Side-chain changes in a nanobody modelled against the enamine deaminase RidA

The target was the enamine deaminase RidA (YjgF/YER057c/UK114 family) from Pseudomonadota.

Target sequence: MSEFMVNFIAFNESRDTCQMVLVEGPWDGDIEDHLRGLQDRMFGCLNAALDGQLAAQFPEAKGLNVLIRIDCYDVPRDEVEAFFGRFTDGIAAMSDYSAAGSPYVCQFLFEISFDTVADA

Starting nanobody, numbered sequentially along the chain: QVQLVESGGGMVQPGGSLRLSCAASGFTVSDYPMSWVRRAPGKGPEWVSTIQNGGAYPSYADSVKGRFTISRDNAKNTLYLQMNSLKPEDTALYYCAREPIDYFSGDKRHWGQGTQVTVSS

All structures and outcomes below were computed rather than measured, and real binding may differ.

Round 1. The change I101R was made in CDR3 of the starting binder, where I101 lay against target N12 and E13 and hydrogen-bonded through its backbone to target Q19. With this change applied, predicted binding went up. R101 kept those contacts and added a salt bridge to E13, while binder W111 gained contact with target Y73. Arginine probably suited the site because its long stem preserved the packing while its charged tip paired with the glutamate. The variant became the parent.

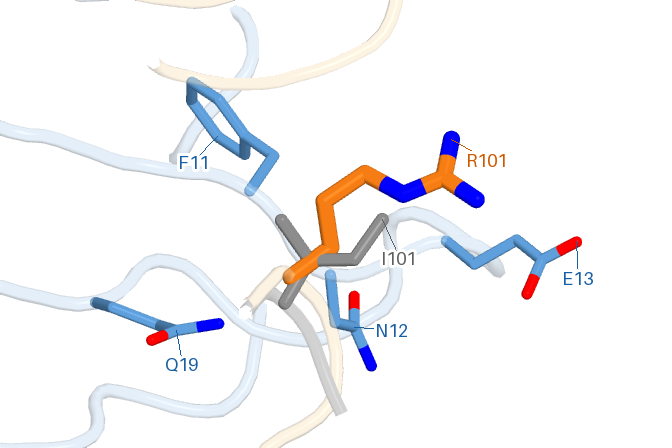
I101R beside target F11, N12, E13 and Q19, with the old side chain gray, the new one orange and target residues blue. Each close-up shows one of several predicted models, with close polar atoms joined by dashes; the discussion ignores those that don't recur across predictions.

Round 2. Q52Y replaced a CDR2 glutamine that rested on target I9. According to the prediction, it made the binder worse than the parent at holding the target. Y52 still touched I9 but added no interaction, and binder W111 lost its contact with target Y73. The rigid ring may have been harder to accommodate than a flexible amide, although the contacts gave no clear cause. Q52 was retained.

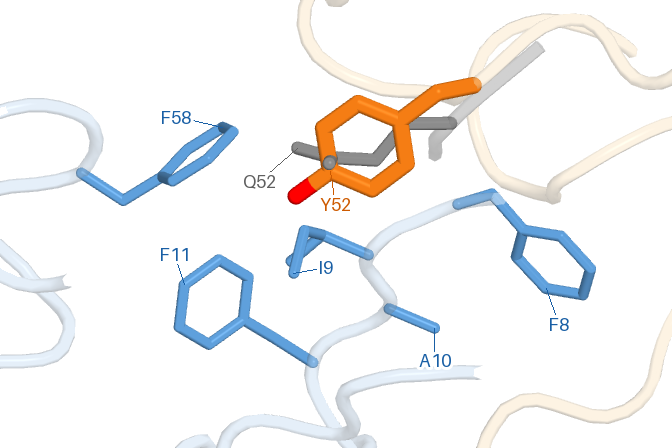
Q52Y with target F8, I9, A10, F11 and F58.

Round 3. The binder's CDR3 was altered by R101K/Y103D/R109L. In the parent, R101 paired with target E13, Y103 lay against target E111 and S113, and R109 formed salt bridges with target D71 and D115, close to target R69. The predicted grip was greatly loosened. The variant could not be placed reliably on the target. Removing a positive charge and adding a negative one near acidic target residues was a plausible cause, but the individual effects were not separated. None of the changes was kept.

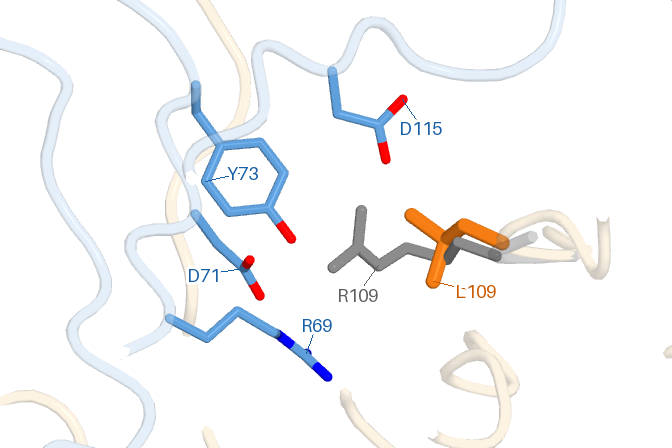
R109L, superimposed on the parent's pose, with target R69, D71, Y73 and D115.

Round 4. D102S removed a CDR3 aspartate that touched target E13 and hydrogen-bonded to its backbone, bringing two negative charges close together. The variant was predicted to be less able to bind than the parent. S102 only grazed target Q19, and binder W111 lost contact with target Y73. The aspartate's contacts, or its influence on loop shape, apparently outweighed any repulsion. D102 stayed.

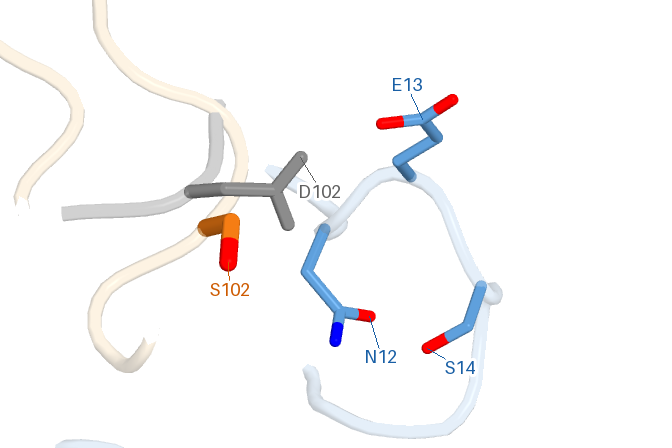
D102S near target N12, E13 and S14.

Round 5. F104S exchanged a CDR3 phenylalanine, which leaned on target L67 and E111, for a small polar residue. The computed effect was stronger binding. S104 made no consistent contact with the target, so no new interaction explained the gain. Removing a bulky ring beside the charged E111 may have let the loop settle more comfortably. F104S joined I101R in the parent.

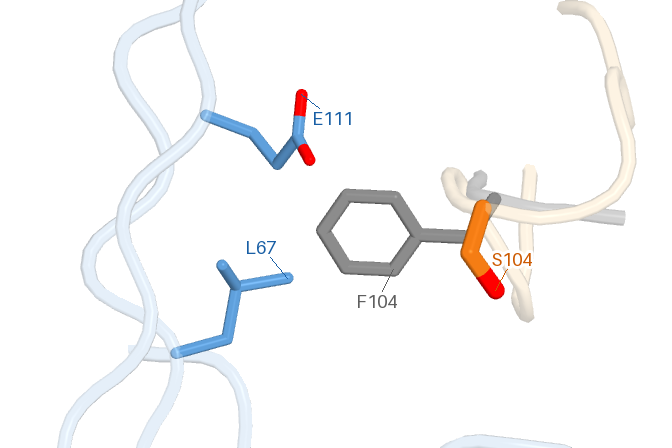
F104S with target L67 and E111.

Round 6. S59E/Y103E introduced glutamates into CDR2 and CDR3. Binder S59 had hydrogen-bonded to the backbone of target N7 and touched target F8, while binder Y103 had hydrogen-bonded to target R69 and D71 and rested against R69 and E111. When both changes were applied, predicted binding fell steeply. No dependable bound arrangement emerged. E59 may have disrupted a close hydrogen bond, and E103 may have been repelled by target D71 and E111, but neither was tested alone. The parent was unchanged.

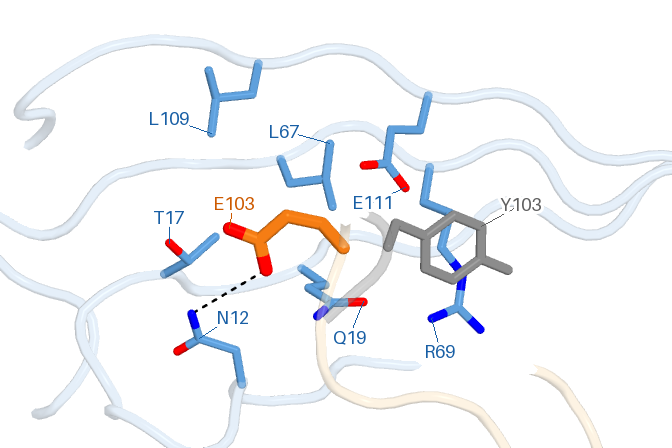
Y103E among target residues including Q19, L67, R69 and E111.

Round 7. N53Y/R109M replaced a CDR2 asparagine hydrogen-bonded to the backbone of target F11, together with the CDR3 arginine that bridged target D71 and D115. According to the prediction, the pair made the binder far worse at holding the target. Its position was too uncertain to assign contacts. Methionine is long but cannot form salt bridges, and tyrosine cannot reproduce the geometry of a short amide, so either could have contributed. Both were discarded.

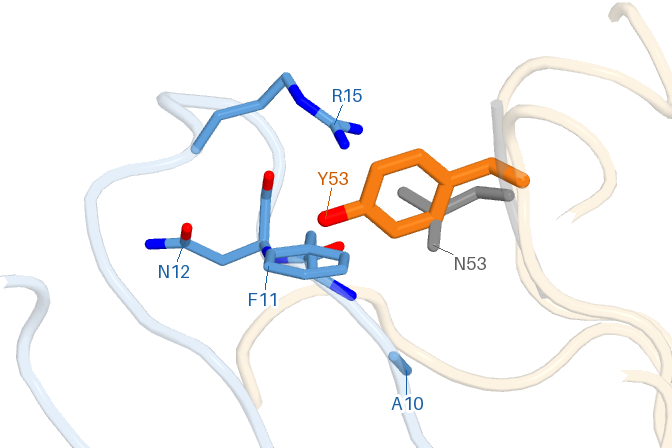
N53Y, overlaid on the parent's pose, with target A10, F11, N12 and R15.

Round 8. The binder was altered by D102T, at the CDR3 aspartate lying near the like charge of target E13. Its modelled grip was thereby loosened. T102 made only marginal contact with target Q19. Elsewhere, binder Q52 gained a hydrogen bond to the backbone of target I9, and binder Y57 gained packing and a hydrogen bond with target E60, without offsetting the loss. As with serine, the result suggested that aspartate supplied something a small hydroxyl side chain could not. The change was dropped.

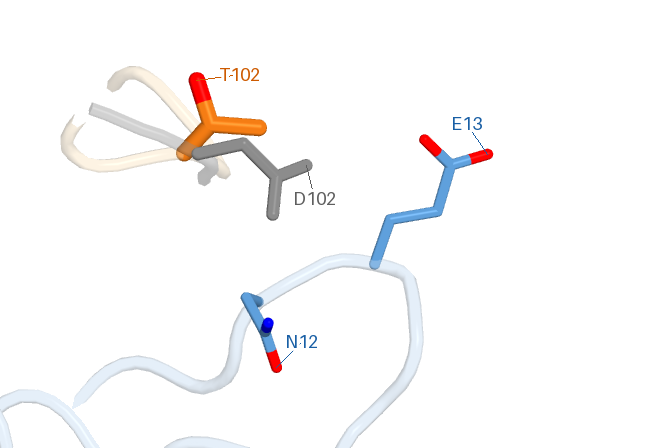
D102T beside target N12 and E13.

Round 9. P33E replaced a CDR1 proline that sat against target A10. The expected effect was weaker binding. E33 reached target F8 and formed a salt bridge with target R69, and new packing appeared elsewhere on target Y73 and A10. However, binder N53 and S59 lost their hydrogen bonds to the target backbone, and binder P45 left target V117. The new charge pair seemed to come with a shift of the interface that cost more than it returned. P33 was retained.

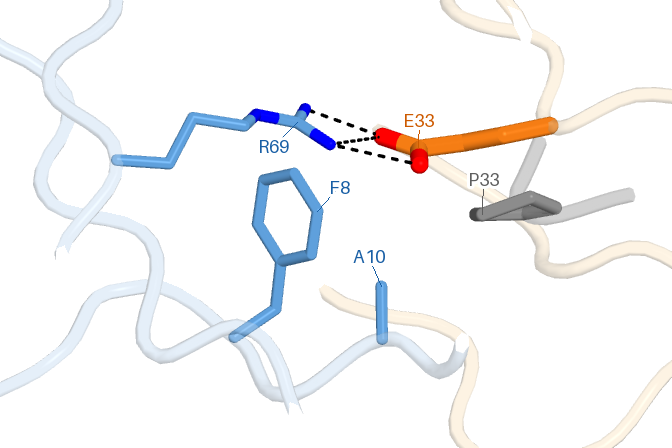
P33E with target F8, A10 and R69.

Round 10. D102I put a branched hydrocarbon side chain in place of the binder aspartate near target E13. With this change, predicted binding dropped sharply. The complex could not be modelled with confidence. Serine, threonine and isoleucine had each removed the like charge and each fared worse, the nonpolar one most of all. Position 102 therefore probably depended on aspartate's hydrogen bonding or on the loop conformation it supported. The parent stood.

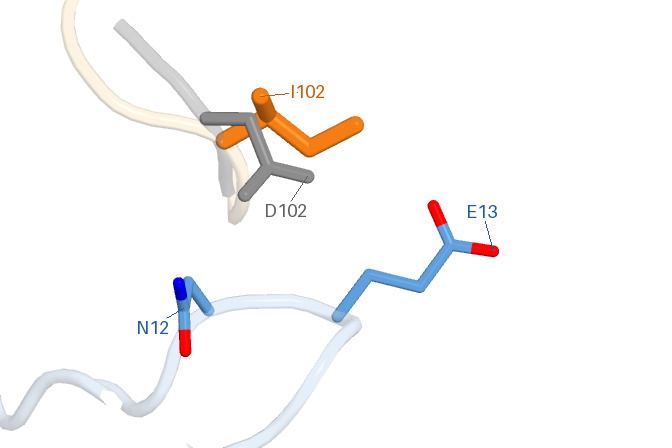
D102I beside target N12 and E13.

Round 11. Q52T/R101K/S105R spanned CDR2 and CDR3. Binder Q52 had touched target I9 and F11, R101 had engaged target N12, E13 and Q19, and S105 had no lasting target contact. According to the prediction, the binder was about as good as the parent at holding the target. T52 scarcely reached I9, K101 kept the E13 salt bridge and Q19 hydrogen bond, and R105 found no partner. Binder D102 and Y103 gained contacts while P33 and N53 lost theirs. Lysine appeared able to serve at position 101, although opposing effects could have cancelled. The set was not carried forward.

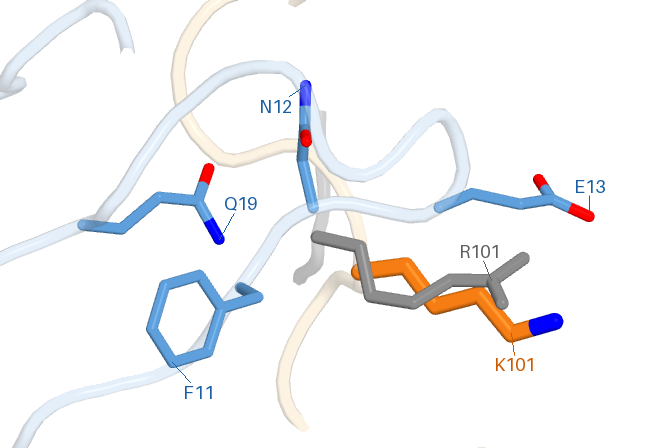
R101K with target F11, N12, E13 and Q19.

Round 12. R101K/Y103D changed the binder arginine paired with target E13 and the tyrosine that contacted target R69, D71 and E111. The variant was expected to be less able to bind. K101 again held E13 and Q19, whereas D103 merely brushed target L67 and E111. Binder Q52 gained a hydrogen bond to target I9, but P33 and N53 lost their contacts. Since lysine preserved the main interactions, Y103D was the likelier cause, trading tyrosine's hydrogen bonds for a negative charge near target acids. Neither change was kept.

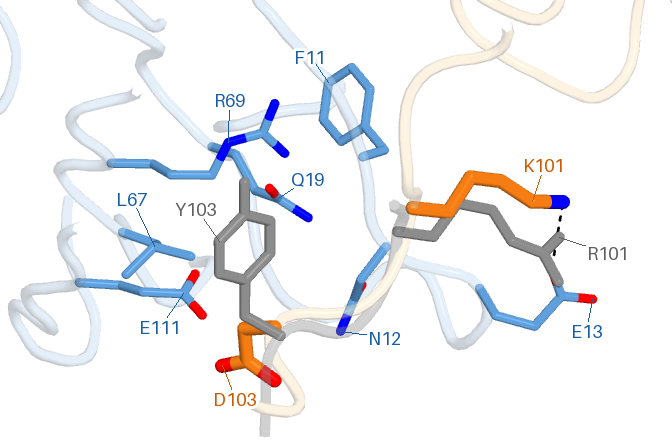
R101K/Y103D with target residues including E13, Q19, L67, R69 and E111.

Round 13. The binder was altered by Q52N/Y103R. Q52 had rested on target I9 and F11, and Y103 had hydrogen-bonded to target R69 and D71 while touching R69 and E111. The predicted grip was tightened. The shorter N52 hydrogen-bonded to the backbone of I9. R103 formed salt bridges with target D71, E111 and D115 and a hydrogen bond with target S113, despite lying near the positive R69. A long cation plausibly complemented this mostly acidic patch, though the credit could not be divided between the changes. Both entered the parent.

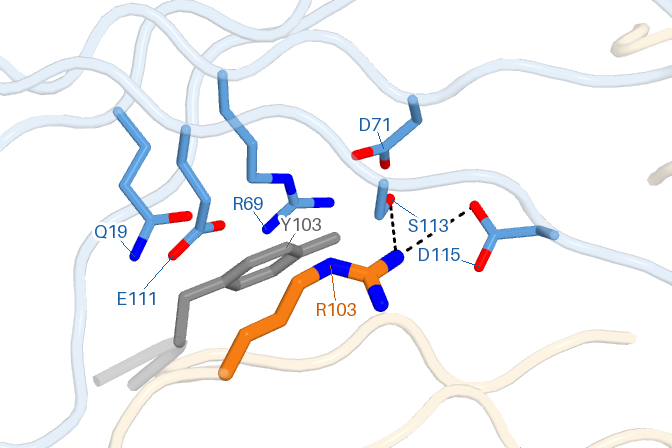
Y103R with target Q19, R69, D71, E111, S113 and D115.

Round 14. S104K/R109Y changed a CDR3 serine that only skimmed target E111 and the arginine that bridged target D71 and D115 and hydrogen-bonded to target Y73. The computed effect was much weaker binding. No trustworthy placement was obtained. Loss of the salt bridges at position 109 would fit the leucine and methionine variants, but a long side chain at 104 may also have been unfavorable. The parent was retained.

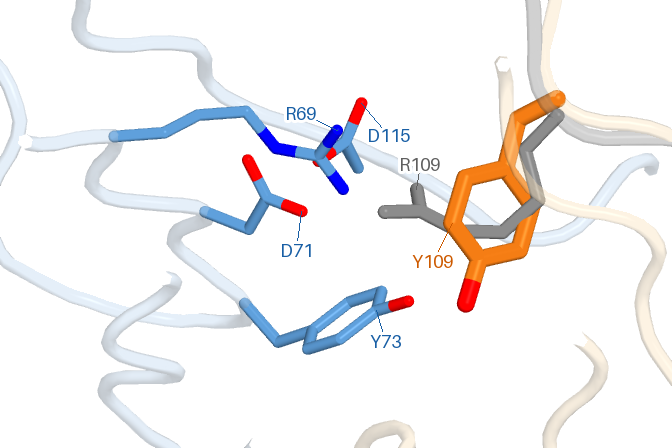
R109Y, superimposed on the parent's pose, with target R69, D71, Y73 and D115.

Round 15. Y57L/P58V changed adjacent CDR2 residues, of which Y57 lay against target F58 and P58 made no persistent target contact. When the pair was applied, predicted binding went down markedly. L57 still touched target F58 and V58 remained unengaged, but binder W47 and S59 lost their packing against target F8, as did binder Y95 against target V117. These scattered losses suggested that the aromatic ring, the proline's backbone restraint, or both had helped orient the binder. Neither change was adopted.

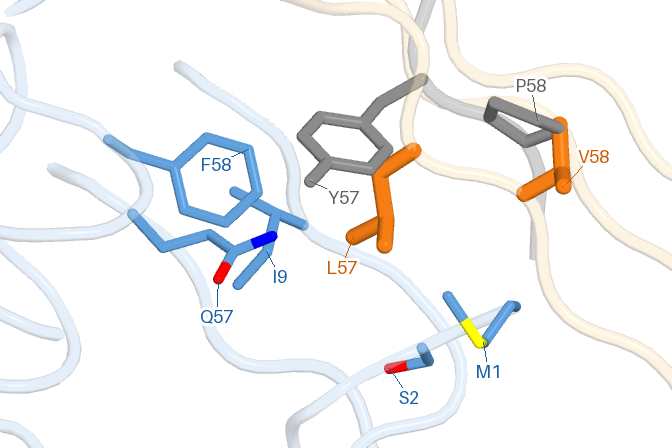
Y57L/P58V with target M1, S2, I9, Q57 and F58.

Round 16. N53G/R109L removed the binder amide bonded to the backbone of target F11 and the arginine that engaged target D71, Y73 and D115. According to the prediction, the binder became far worse at holding the target. Its bound position was left unresolved. Glycine has no side chain to offer a hydrogen bond and leucine has no charge, so polar anchors were probably lost in both CDR2 and CDR3, as in round 7. The variant was set aside.

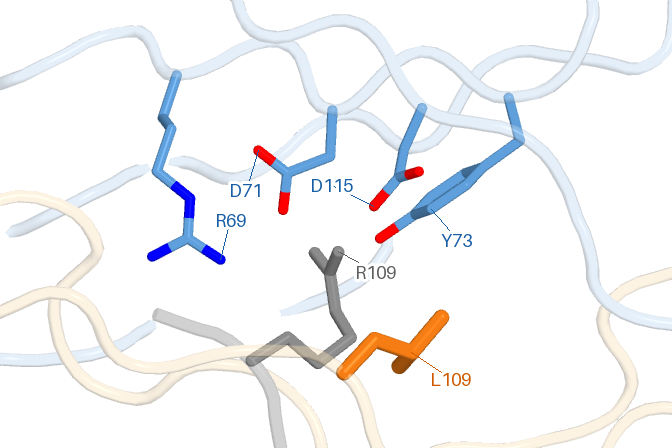
R109L with target R69, D71, Y73 and D115.

Round 17. The binder was altered by S105R alone, at a CDR3 position with no stable target contact. Its modelled grip stayed about as it was. R105 likewise did not engage the target, suggesting that extra positive charge offered little without an acidic partner in reach. The parent kept S105.

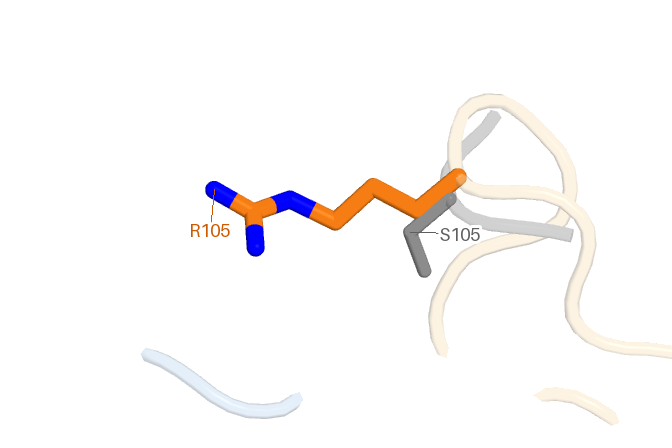
S105R, with no target residue near enough to be drawn.

Round 18. G54A/S105R/R109K changed a CDR2 glycine in glancing contact with target F11, R15 and E60, the unengaged S105, and the arginine that contacted target D71, Y73 and D115. The variant was predicted to be better able to bind. A54 nestled against target F11 and F58. K109 kept the Y73 hydrogen bond and D115 salt bridge, giving up D71 but no longer lying close to target R69. R105 remained free, while binder P100 gained packing against R69 and D102 hydrogen-bonded to the backbone of target E13. A methyl group against aromatic rings and reduced charge repulsion were both plausible contributors, whereas S105R alone had been neutral. All three changes were carried forward.

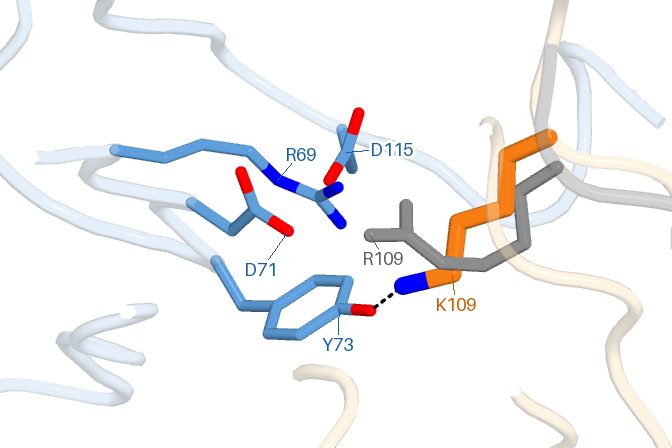
R109K with target R69, D71, Y73 and D115.

The best design overall carried Q52N/G54A/I101R/Y103R/F104S/S105R/R109K. It was predicted to bind far better than the starting nanobody, and its interface was modelled with confidence.

Final sequence: QVQLVESGGGMVQPGGSLRLSCAASGFTVSDYPMSWVRRAPGKGPEWVSTINNAGAYPSYADSVKGRFTISRDNAKNTLYLQMNSLKPEDTALYYCAREPRDRSRGDKKHWGQGTQVTVSS

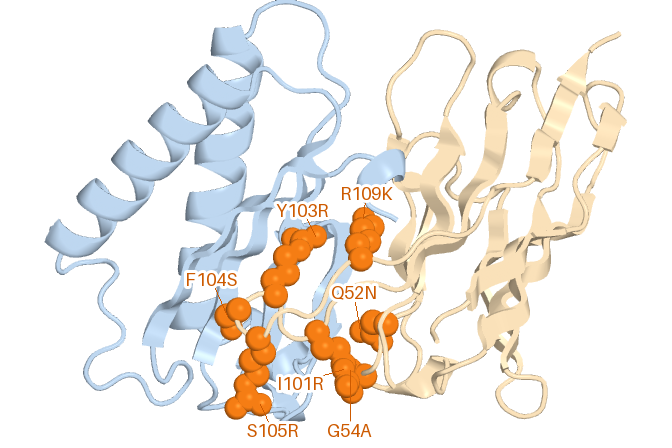
The whole final complex, with the target pale blue, the binder pale orange and side chains that differ from the start as orange spheres.

Taken together, the predictions favored long, positive CDR3 side chains placed opposite target acids: arginine, or possibly lysine, at 101 for target E13; arginine at 103 for the patch around target D71, E111 and D115; and lysine or arginine at 109 for D115. Between these binder positions, aspartate was preferred at 102 despite the nearby like charge, and serine was preferred to phenylalanine at 104. Serine and arginine fared alike at 105.

In CDR2, the favored design used the short polar residues N52, N53 and S59 to hydrogen-bond to the target backbone at I9, F11 and N7, with A54 and Y57 against target F58. Binder P33 covered target A10. The framework supplied further packing that was never varied, with W47 on target N7, F8 and V23, and P45, Y95 and W111 around target Y73 and V117.

The predictions disfavored tyrosine at binder position 52, glutamate at 33 and every replacement tried at 102. Variants with an acid at 103, an uncharged residue at 109, a replaced N53 or S59, or Y57L/P58V also fared worse, although those changes were seen only in combination. Added charge appeared useful when it reached an opposite charge on the target and left the hydrogen bonds to the target backbone intact.